Engineer: The site on our target, a YbaK/prolyl-tRNA synthetase protein from Eubacteriales, mixes greasy and aromatic helix side chains with charges and polar loops. How does a nanobody cover the former while satisfying the latter?

The target is: MFFDGAGCKNLFLRNRKGDIHYLVVVEESKTVDLKKLSKDIGSTPLSFGSEERLYNNLGLMRGSVTPMGLINNTDKKVKLIIDSDLAKSQKIAVHPNVNTATIVLSLKDLEKFVHWCGNEFSYIKI

The starting binder is: DVQLQASGGGSVQAGGSLRLSCVASQNFSADTPMGWYRQVPGSQRERVALIISNGTVPAGSVEGRFTISRDNAKNSIYLQMNNLKPEDSAVYYCRADQGGIYWGQGTQVTVSS

Backbone model:
Amino acid sequence: MFFDGAGCKNLFLRNRKGDIHYLVVVEESKTVDLKKLSKDIGSTPLSFGSEERLYNNLGLMRGSVTPMGLINNTDKKVKLIIDSDLAKSQKIAVHPNVNTATIVLSLKDLEKFVHWCGNEFSYIKI
Amino acid sequence: DVQLQASGGGSVQAGGSLRLSCVASQNFSADTPMGWYRQVPGSQRERVALIISNGTVPAGSVEGRFTISRDNAKNSIYLQMNNLKPEDSAVYYCRADQGGIYWGQGTQVTVSS
Repeated sequence: MFFDGAGCKNLFLRNRKGDIHYLVVVEESKTVDLKKLSKDIGSTPLSFGSEERLYNNLGLMRGSVTPMGLINNTDKKVKLIIDSDLAKSQKIAVHPNVNTATIVLSLKDLEKFVHWCGNEFSYIKI
Repeated sequence: DVQLQASGGGSVQAGGSLRLSCVASQNFSADTPMGWYRQVPGSQRERVALIISNGTVPAGSVEGRFTISRDNAKNSIYLQMNNLKPEDSAVYYCRADQGGIYWGQGTQVTVSS
């Protein structure tokens, strides 16, 4: 089945202290400048979260990062950041077998999912 | 007021299956988030699975053994639970998010070894 939406990649990041984690959704081919992003969101310098942090916060393994992992984030402290350029596409593709789910979501559906989970999210031009 | 009626619980031996149902008192749109939680006494409700539009998201804790589905014509969602384990014993609650959060009354699932 074809995905009828923008191809996306998902970056699992943390602030310097490691007490705040971010999940950043961008178009697959886009290069993300972590220094610019950290300034834009008001964070200390950002770095990638470890495999252990990914698993502990989202129940996910490396190579399988997806916003659907927020269902596993019981403390709700992972913040979702969606590149505002994705709003033009109206849909995003989700990789198969992540949390045993395969779906193509509209951004509206993704927002409803995140509200269900209770996590904070925002749109940022990346 | 929207009411959700959960049913299908019961007692089953480990390795068995159950199918839970949740019927809404009025039509939800297909994009209304609906799902299942479970709770053992003394614990917080745990997320089990969510459905929104045609997308399903099971929680990692159920290890791929449960499948959520929706029948919009019957205003219902279902949870097919396979290969049940004693740790799956809980009261299962359905939830819908449309103009507010609505909970079903729960249905008891008891899995014996």

Analyst: Every structure and binding effect here is computed, not measured. Numbering runs sequentially along each chain, without an antibody scheme. Initially, the binder's Pro33, Tyr37, Leu50 and Arg95 surround target Trp116. Binder Asp31 forms a salt bridge with target Lys112, while binder Arg47 hydrogen-bonds to the target's backbone.

Engineer: Does the CDR2 swap V57F outperform the starting binder?

Analyst: No, it is predicted to underperform. Val57 rests against target Met68, Ile71 and Phe113. Phenylalanine is also hydrophobic, but this variant has no reliable placement, leaving the cause unclear.

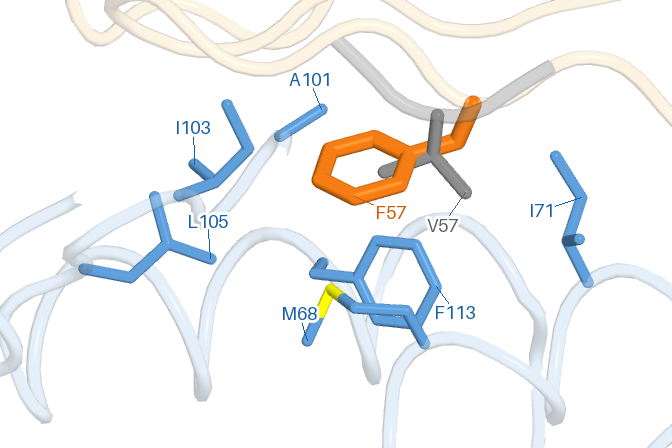
V57F near target Met68, Ile71 and Phe113, with the old side chain gray, the new one orange and target residues blue. Each close-up shows one of several predicted models, with close polar atoms joined by dashes; only those that persist from model to model count as bonds in the text.

Engineer: Do G35L in CDR1 and R95Y in CDR3 tighten or loosen the complex?

Analyst: They loosen the modelled complex greatly. Gly35 grazes target Trp116 and Arg95 leans on it. The new contacts are uncertain, and neither swap can yet be singled out.

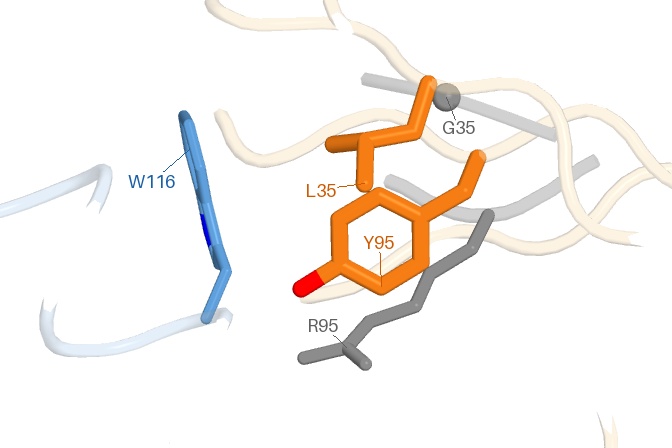
G35L and R95Y beside target Trp116.

Engineer: How would R95Y fare alone?

Analyst: Likely worse than the start, with no dependable pose. A rigid ring may fit against target Trp116 less well than flexible arginine. The loss is smaller than before, suggesting Leu35 added harm.

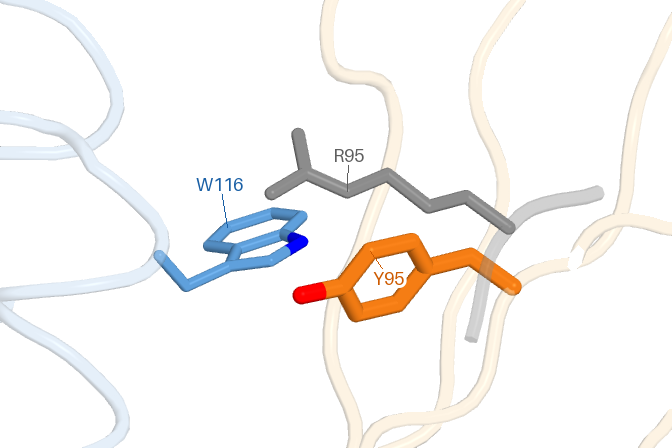
R95Y beside target Trp116.

Engineer: Does G35L with R95D beat the start?

Analyst: No, predicted binding is far weaker, and the docking is uncertain. Both positions originally face target Trp116. Leucine adds bulk and aspartate reverses a charge, but their effects are not separated.

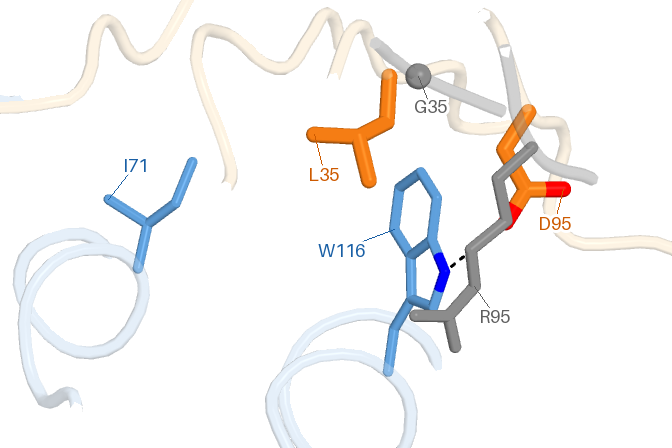
G35L and R95D with target Ile71 and Trp116.

Engineer: Do P33L in CDR1 and I52L in CDR2 tighten or loosen things?

Analyst: The computed complex loosens greatly and has no clear arrangement. Pro33 meets target Lys112 and Trp116, and Ile52 meets target Asp109 and Lys112. Both swaps stay hydrophobic, so shape or loop stiffness may matter.

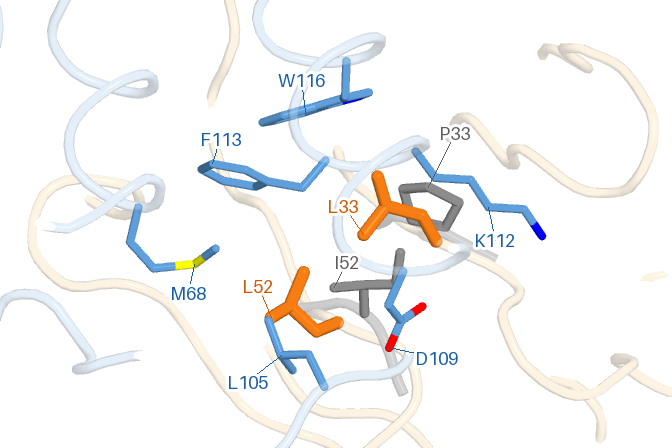
P33L and I52L near target Asp109, Lys112 and Trp116.

Engineer: How would the binder fare with P58Y in CDR2?

Analyst: Likely better, so Tyr58 is carried forward. Pro58 only brushes target Ile71, whereas Tyr58 makes a backbone hydrogen bond to target Asn97. Removing proline frees a backbone NH and may let the loop resettle. Elsewhere, binder Asp97 and Ile101 gain contact with target His115, and binder Arg47 with target Lys76.

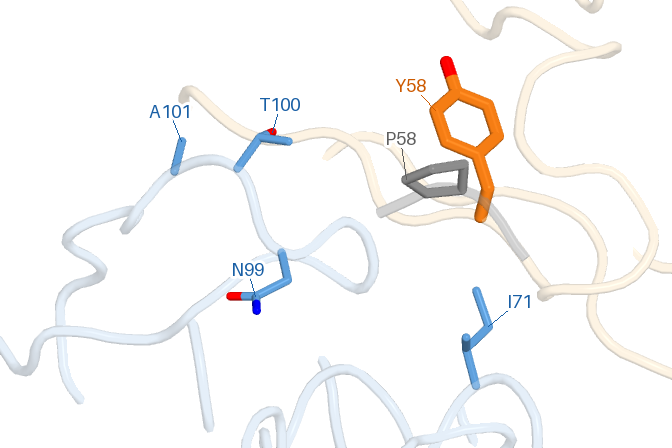
P58Y near target Ile71, Asn99 and Thr100.

Engineer: Does adding R95N outperform the best design so far?

Analyst: Yes, in the prediction, and it stays. Arg95 now touches target Trp116 and hydrogen-bonds to its backbone. Asn95 also touches and hydrogen-bonds to that residue, while binder Asp97 gains a bond to its backbone. A compact amide may leave room for that arrangement. Binder Asp31 also sheds its like-charge approach to target Asp109, though binder Ile101 loses target His115.

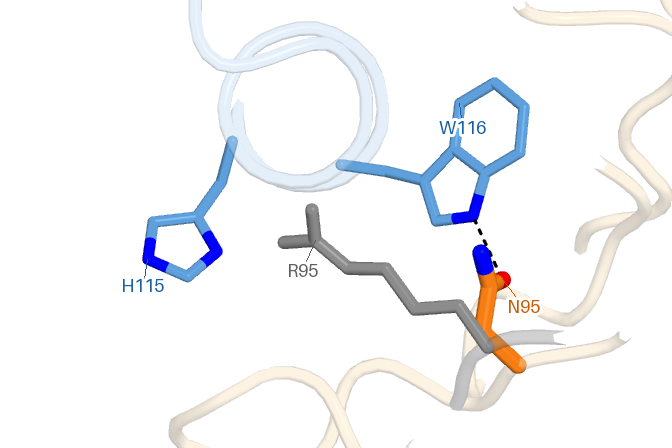
R95N beside target His115 and Trp116.

Engineer: Do D97F and G100L in CDR3 tighten or loosen the complex?

Analyst: They loosen it greatly in the model. Asp97 touches and hydrogen-bonds to target His115 and Trp116, while Phe97 merely lies against His115. Position 100 has no lasting contact either way. The lost bonds are a plausible cause, though Leu100 could contribute.

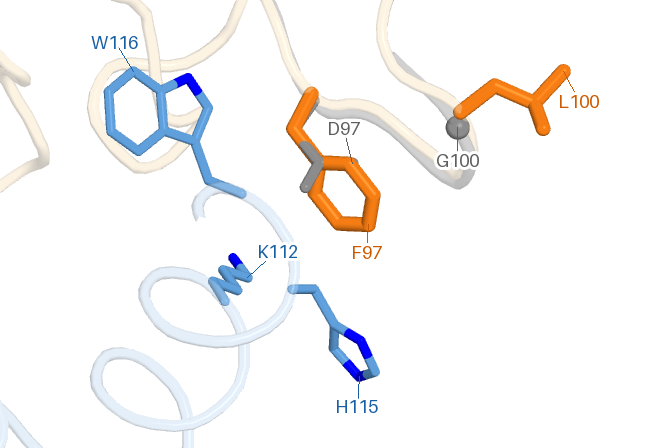
D97F and G100L with target Lys112, His115 and Trp116.

Engineer: How would the CDR2 pair L50I and V57P fare?

Analyst: Likely far worse, without a trustworthy pose. Leu50 covers target Phe113 and Trp116, and Val57 covers the adjoining hydrophobic patch. Isoleucine's earlier branching or proline's backbone constraint could spoil the fit.

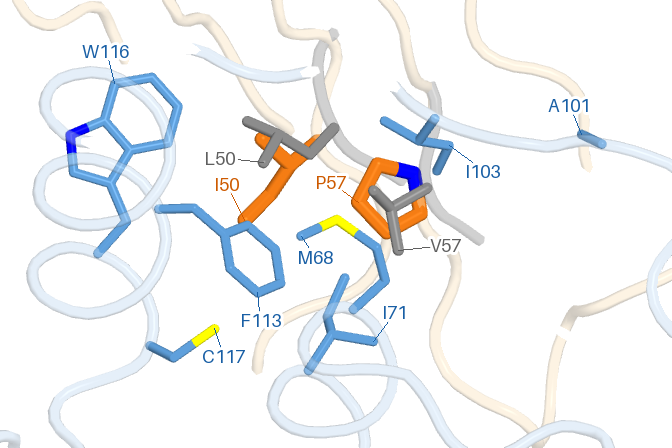
L50I and V57P near target Met68, Ile71, Phe113 and Trp116.

Engineer: With Tyr58 and Asn95 present, does V57F outperform the best design so far?

Analyst: No, predicted performance is on par, so valine stays. Phe57 keeps target Met68 and Phe113 but trades Ile71 for Ile103 and Leu105, and binder Ile52 gains target Phe113. The swap that hurt the starting binder is tolerated here, so context matters.

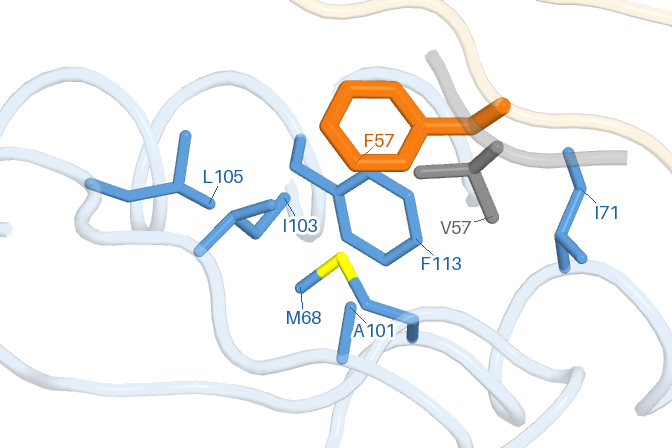
V57F among target Met68, Ile103, Leu105 and Phe113.

Engineer: Does T56S in CDR2 tighten or loosen the complex?

Analyst: Neither; modelled binding is about the same, and the swap is dropped. Thr56 skims target Thr102 and Ile103, and Ser56 makes no persistent contact. The methyl group seems dispensable.

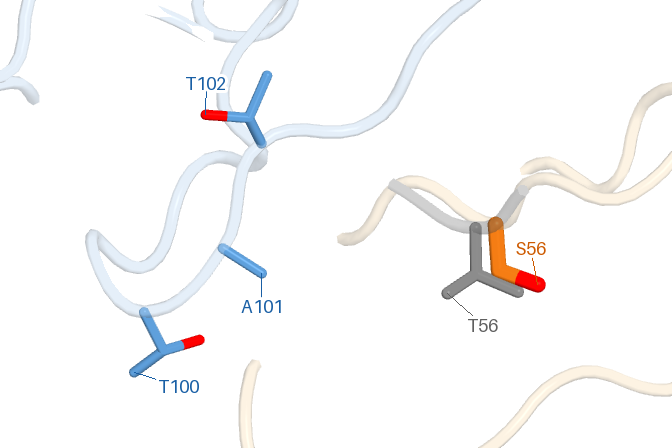
T56S near target Thr100, Ala101 and Thr102.

Engineer: How would L50S fare?

Analyst: Likely far worse, with no convincing placement. Small, polar serine probably cannot replace leucine's hydrophobic cover over target Phe113 and Trp116.

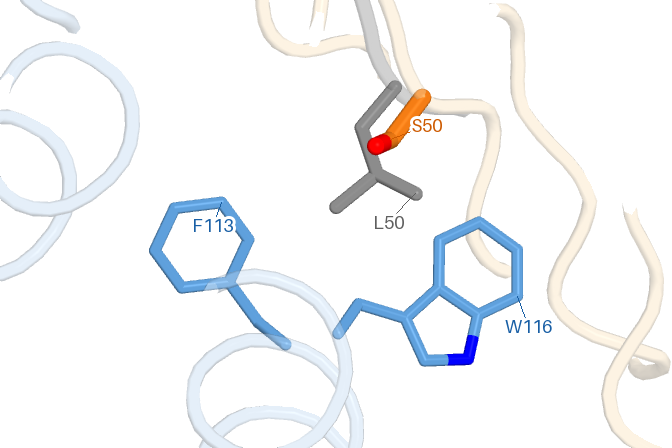
L50S beside target Phe113 and Trp116.

Engineer: Does G35S beat the best design so far?

Analyst: No, it is predicted to fall far behind, and its position on the target is unresolved. Gly35 only just reaches target Trp116, but its lack of a side chain may make room for that ring.

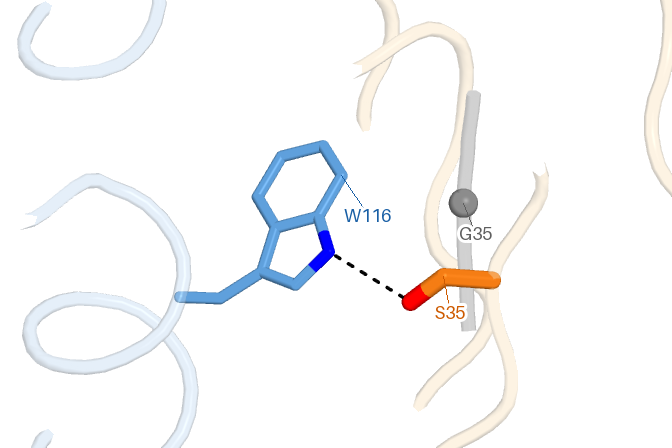
G35S beside target Trp116.

Engineer: Does P33L alone tighten or loosen the complex?

Analyst: It loosens the computed complex. Leu33 still meets target Lys112 and Trp116, but binder Asp97 loses its contact and hydrogen bond with Trp116. Small gains elsewhere do not compensate. Proline may help keep the neighbouring contacts aligned.

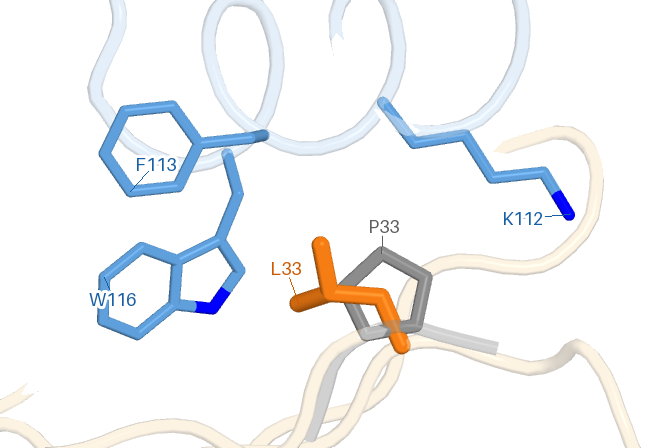
P33L near target Lys112, Phe113 and Trp116.

Engineer: How would P33Y fare?

Analyst: Likely far worse, with no settled pose. Tyrosine may be too large for proline's place against target Lys112 and Trp116, and it also gives up the backbone constraint.

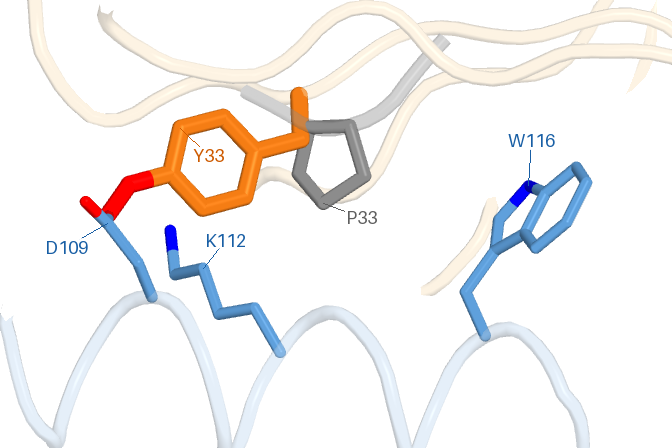
P33Y near target Asp109, Lys112 and Trp116.

Engineer: Does G35N outperform the best design so far?

Analyst: No, predicted binding is far weaker, and the new contacts cannot be trusted. As with serine and leucine, a side chain here may crowd target Trp116 or disturb the binder's own fold.

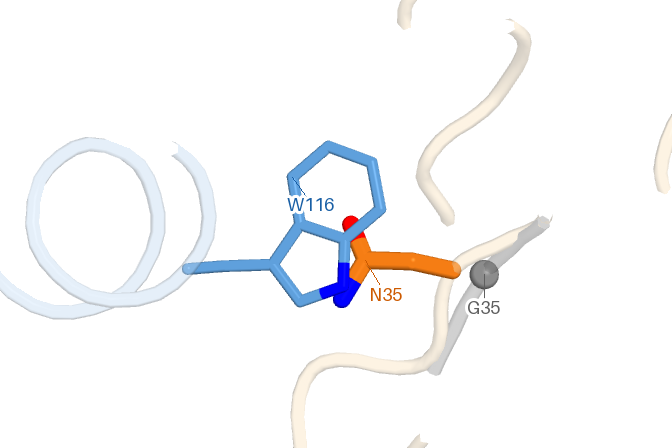
G35N, laid onto the earlier design's pose, beside target Trp116.

Engineer: Do G55N and V57F in CDR2 tighten or loosen the complex?

Analyst: They tighten the modelled complex, and both are kept. Gly55 grazes target Thr102, whereas Asn55 grazes target Leu105. Phe57 retains target Met68 and Phe113 but loses Ile71, and binder Ile52 gains target Phe113. V57F alone was neutral on this background, which points to Asn55 or the combination. The contacts do not explain why.

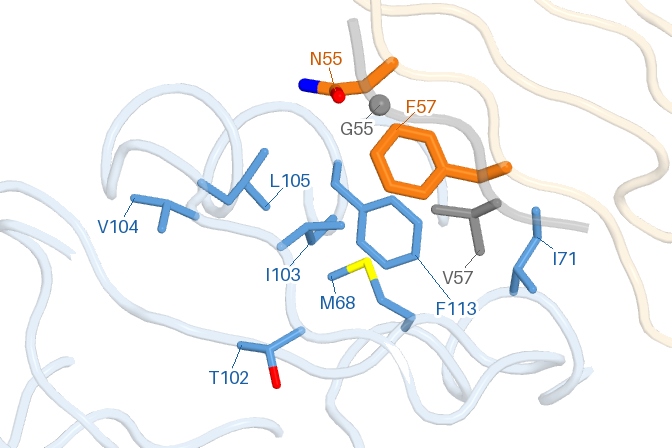
G55N and V57F near target Met68, Thr102, Leu105 and Phe113.

Engineer: How would G100N fare?

Analyst: Likely on par, so glycine stays. Neither residue holds a contact with the target, which fits the lack of effect.

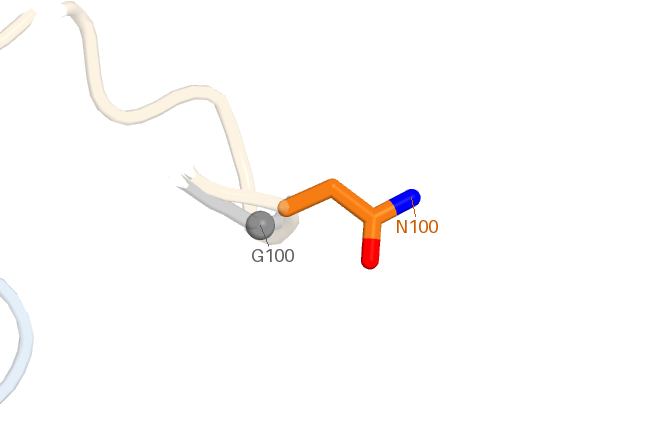
G100N, with no target residue close enough to be drawn.

Engineer: Does L50N with F57S beat the best design so far?

Analyst: No, it is predicted to do far worse and docks unreliably. Leu50 covers target Phe113 and Trp116, and Phe57 covers target Met68 and Phe113. Polar replacements probably strip that hydrophobic cover, though their shares are unknown.

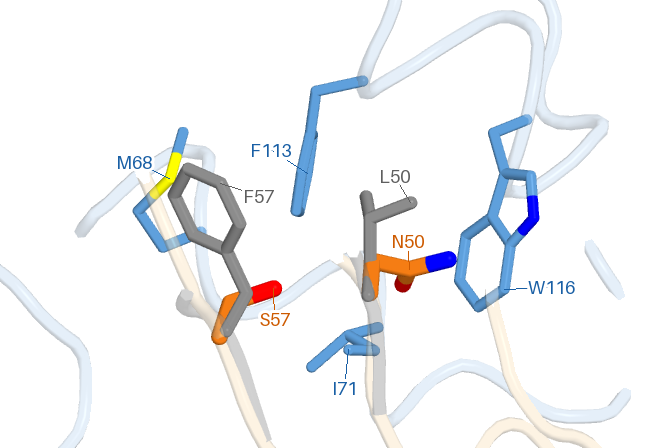
L50N and F57S, laid onto the earlier design's pose, near target Met68, Phe113 and Trp116.

Engineer: Which design comes out best overall?

Analyst: The one carrying G55N, V57F, P58Y and R95N. It is predicted to bind far better than the start, with a confidently modelled interface.

Its sequence is: DVQLQASGGGSVQAGGSLRLSCVASQNFSADTPMGWYRQVPGSQRERVALIISNNTFYAGSVEGRFTISRDNAKNSIYLQMNNLKPEDSAVYYCNADQGGIYWGQGTQVTVSS

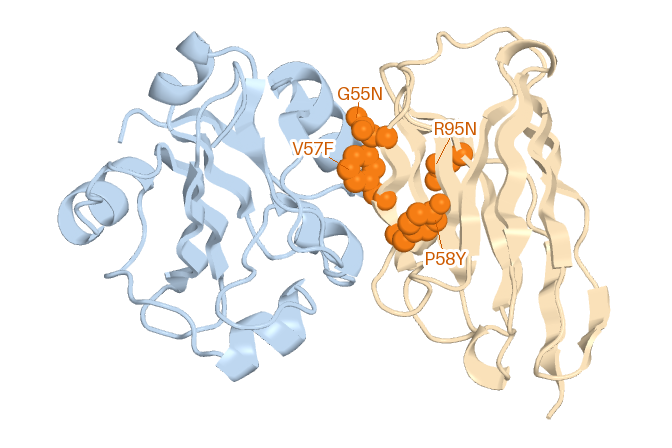
The whole final complex, target pale blue and binder pale orange, with side chains that differ from the start as orange spheres.

Engineer: So what does this target want from a binder?

Analyst: The predictions favor a close fit around target Trp116: binder Pro33, Tyr37 and Leu50 against it, no side chain at position 35, and compact hydrogen-bonding groups at Asn95 and Asp97, the latter also reaching target His115. Target Phe113 suits hydrophobic cover from binder Leu50, Ile52 and Phe57, with Phe57 favored alongside Asn55. Tyrosine beats proline at binder position 58.

At the edges, binder Asp31 pairs with target Lys112, and binder Arg47 and Gly60 bond to the target's loops, though no variant tests these. Binder positions 56 and 100 tolerate modest polar swaps. The predictions argue against filling position 35, replacing Pro33, making Leu50 polar, or putting aromatic rings at 95 and probably 97.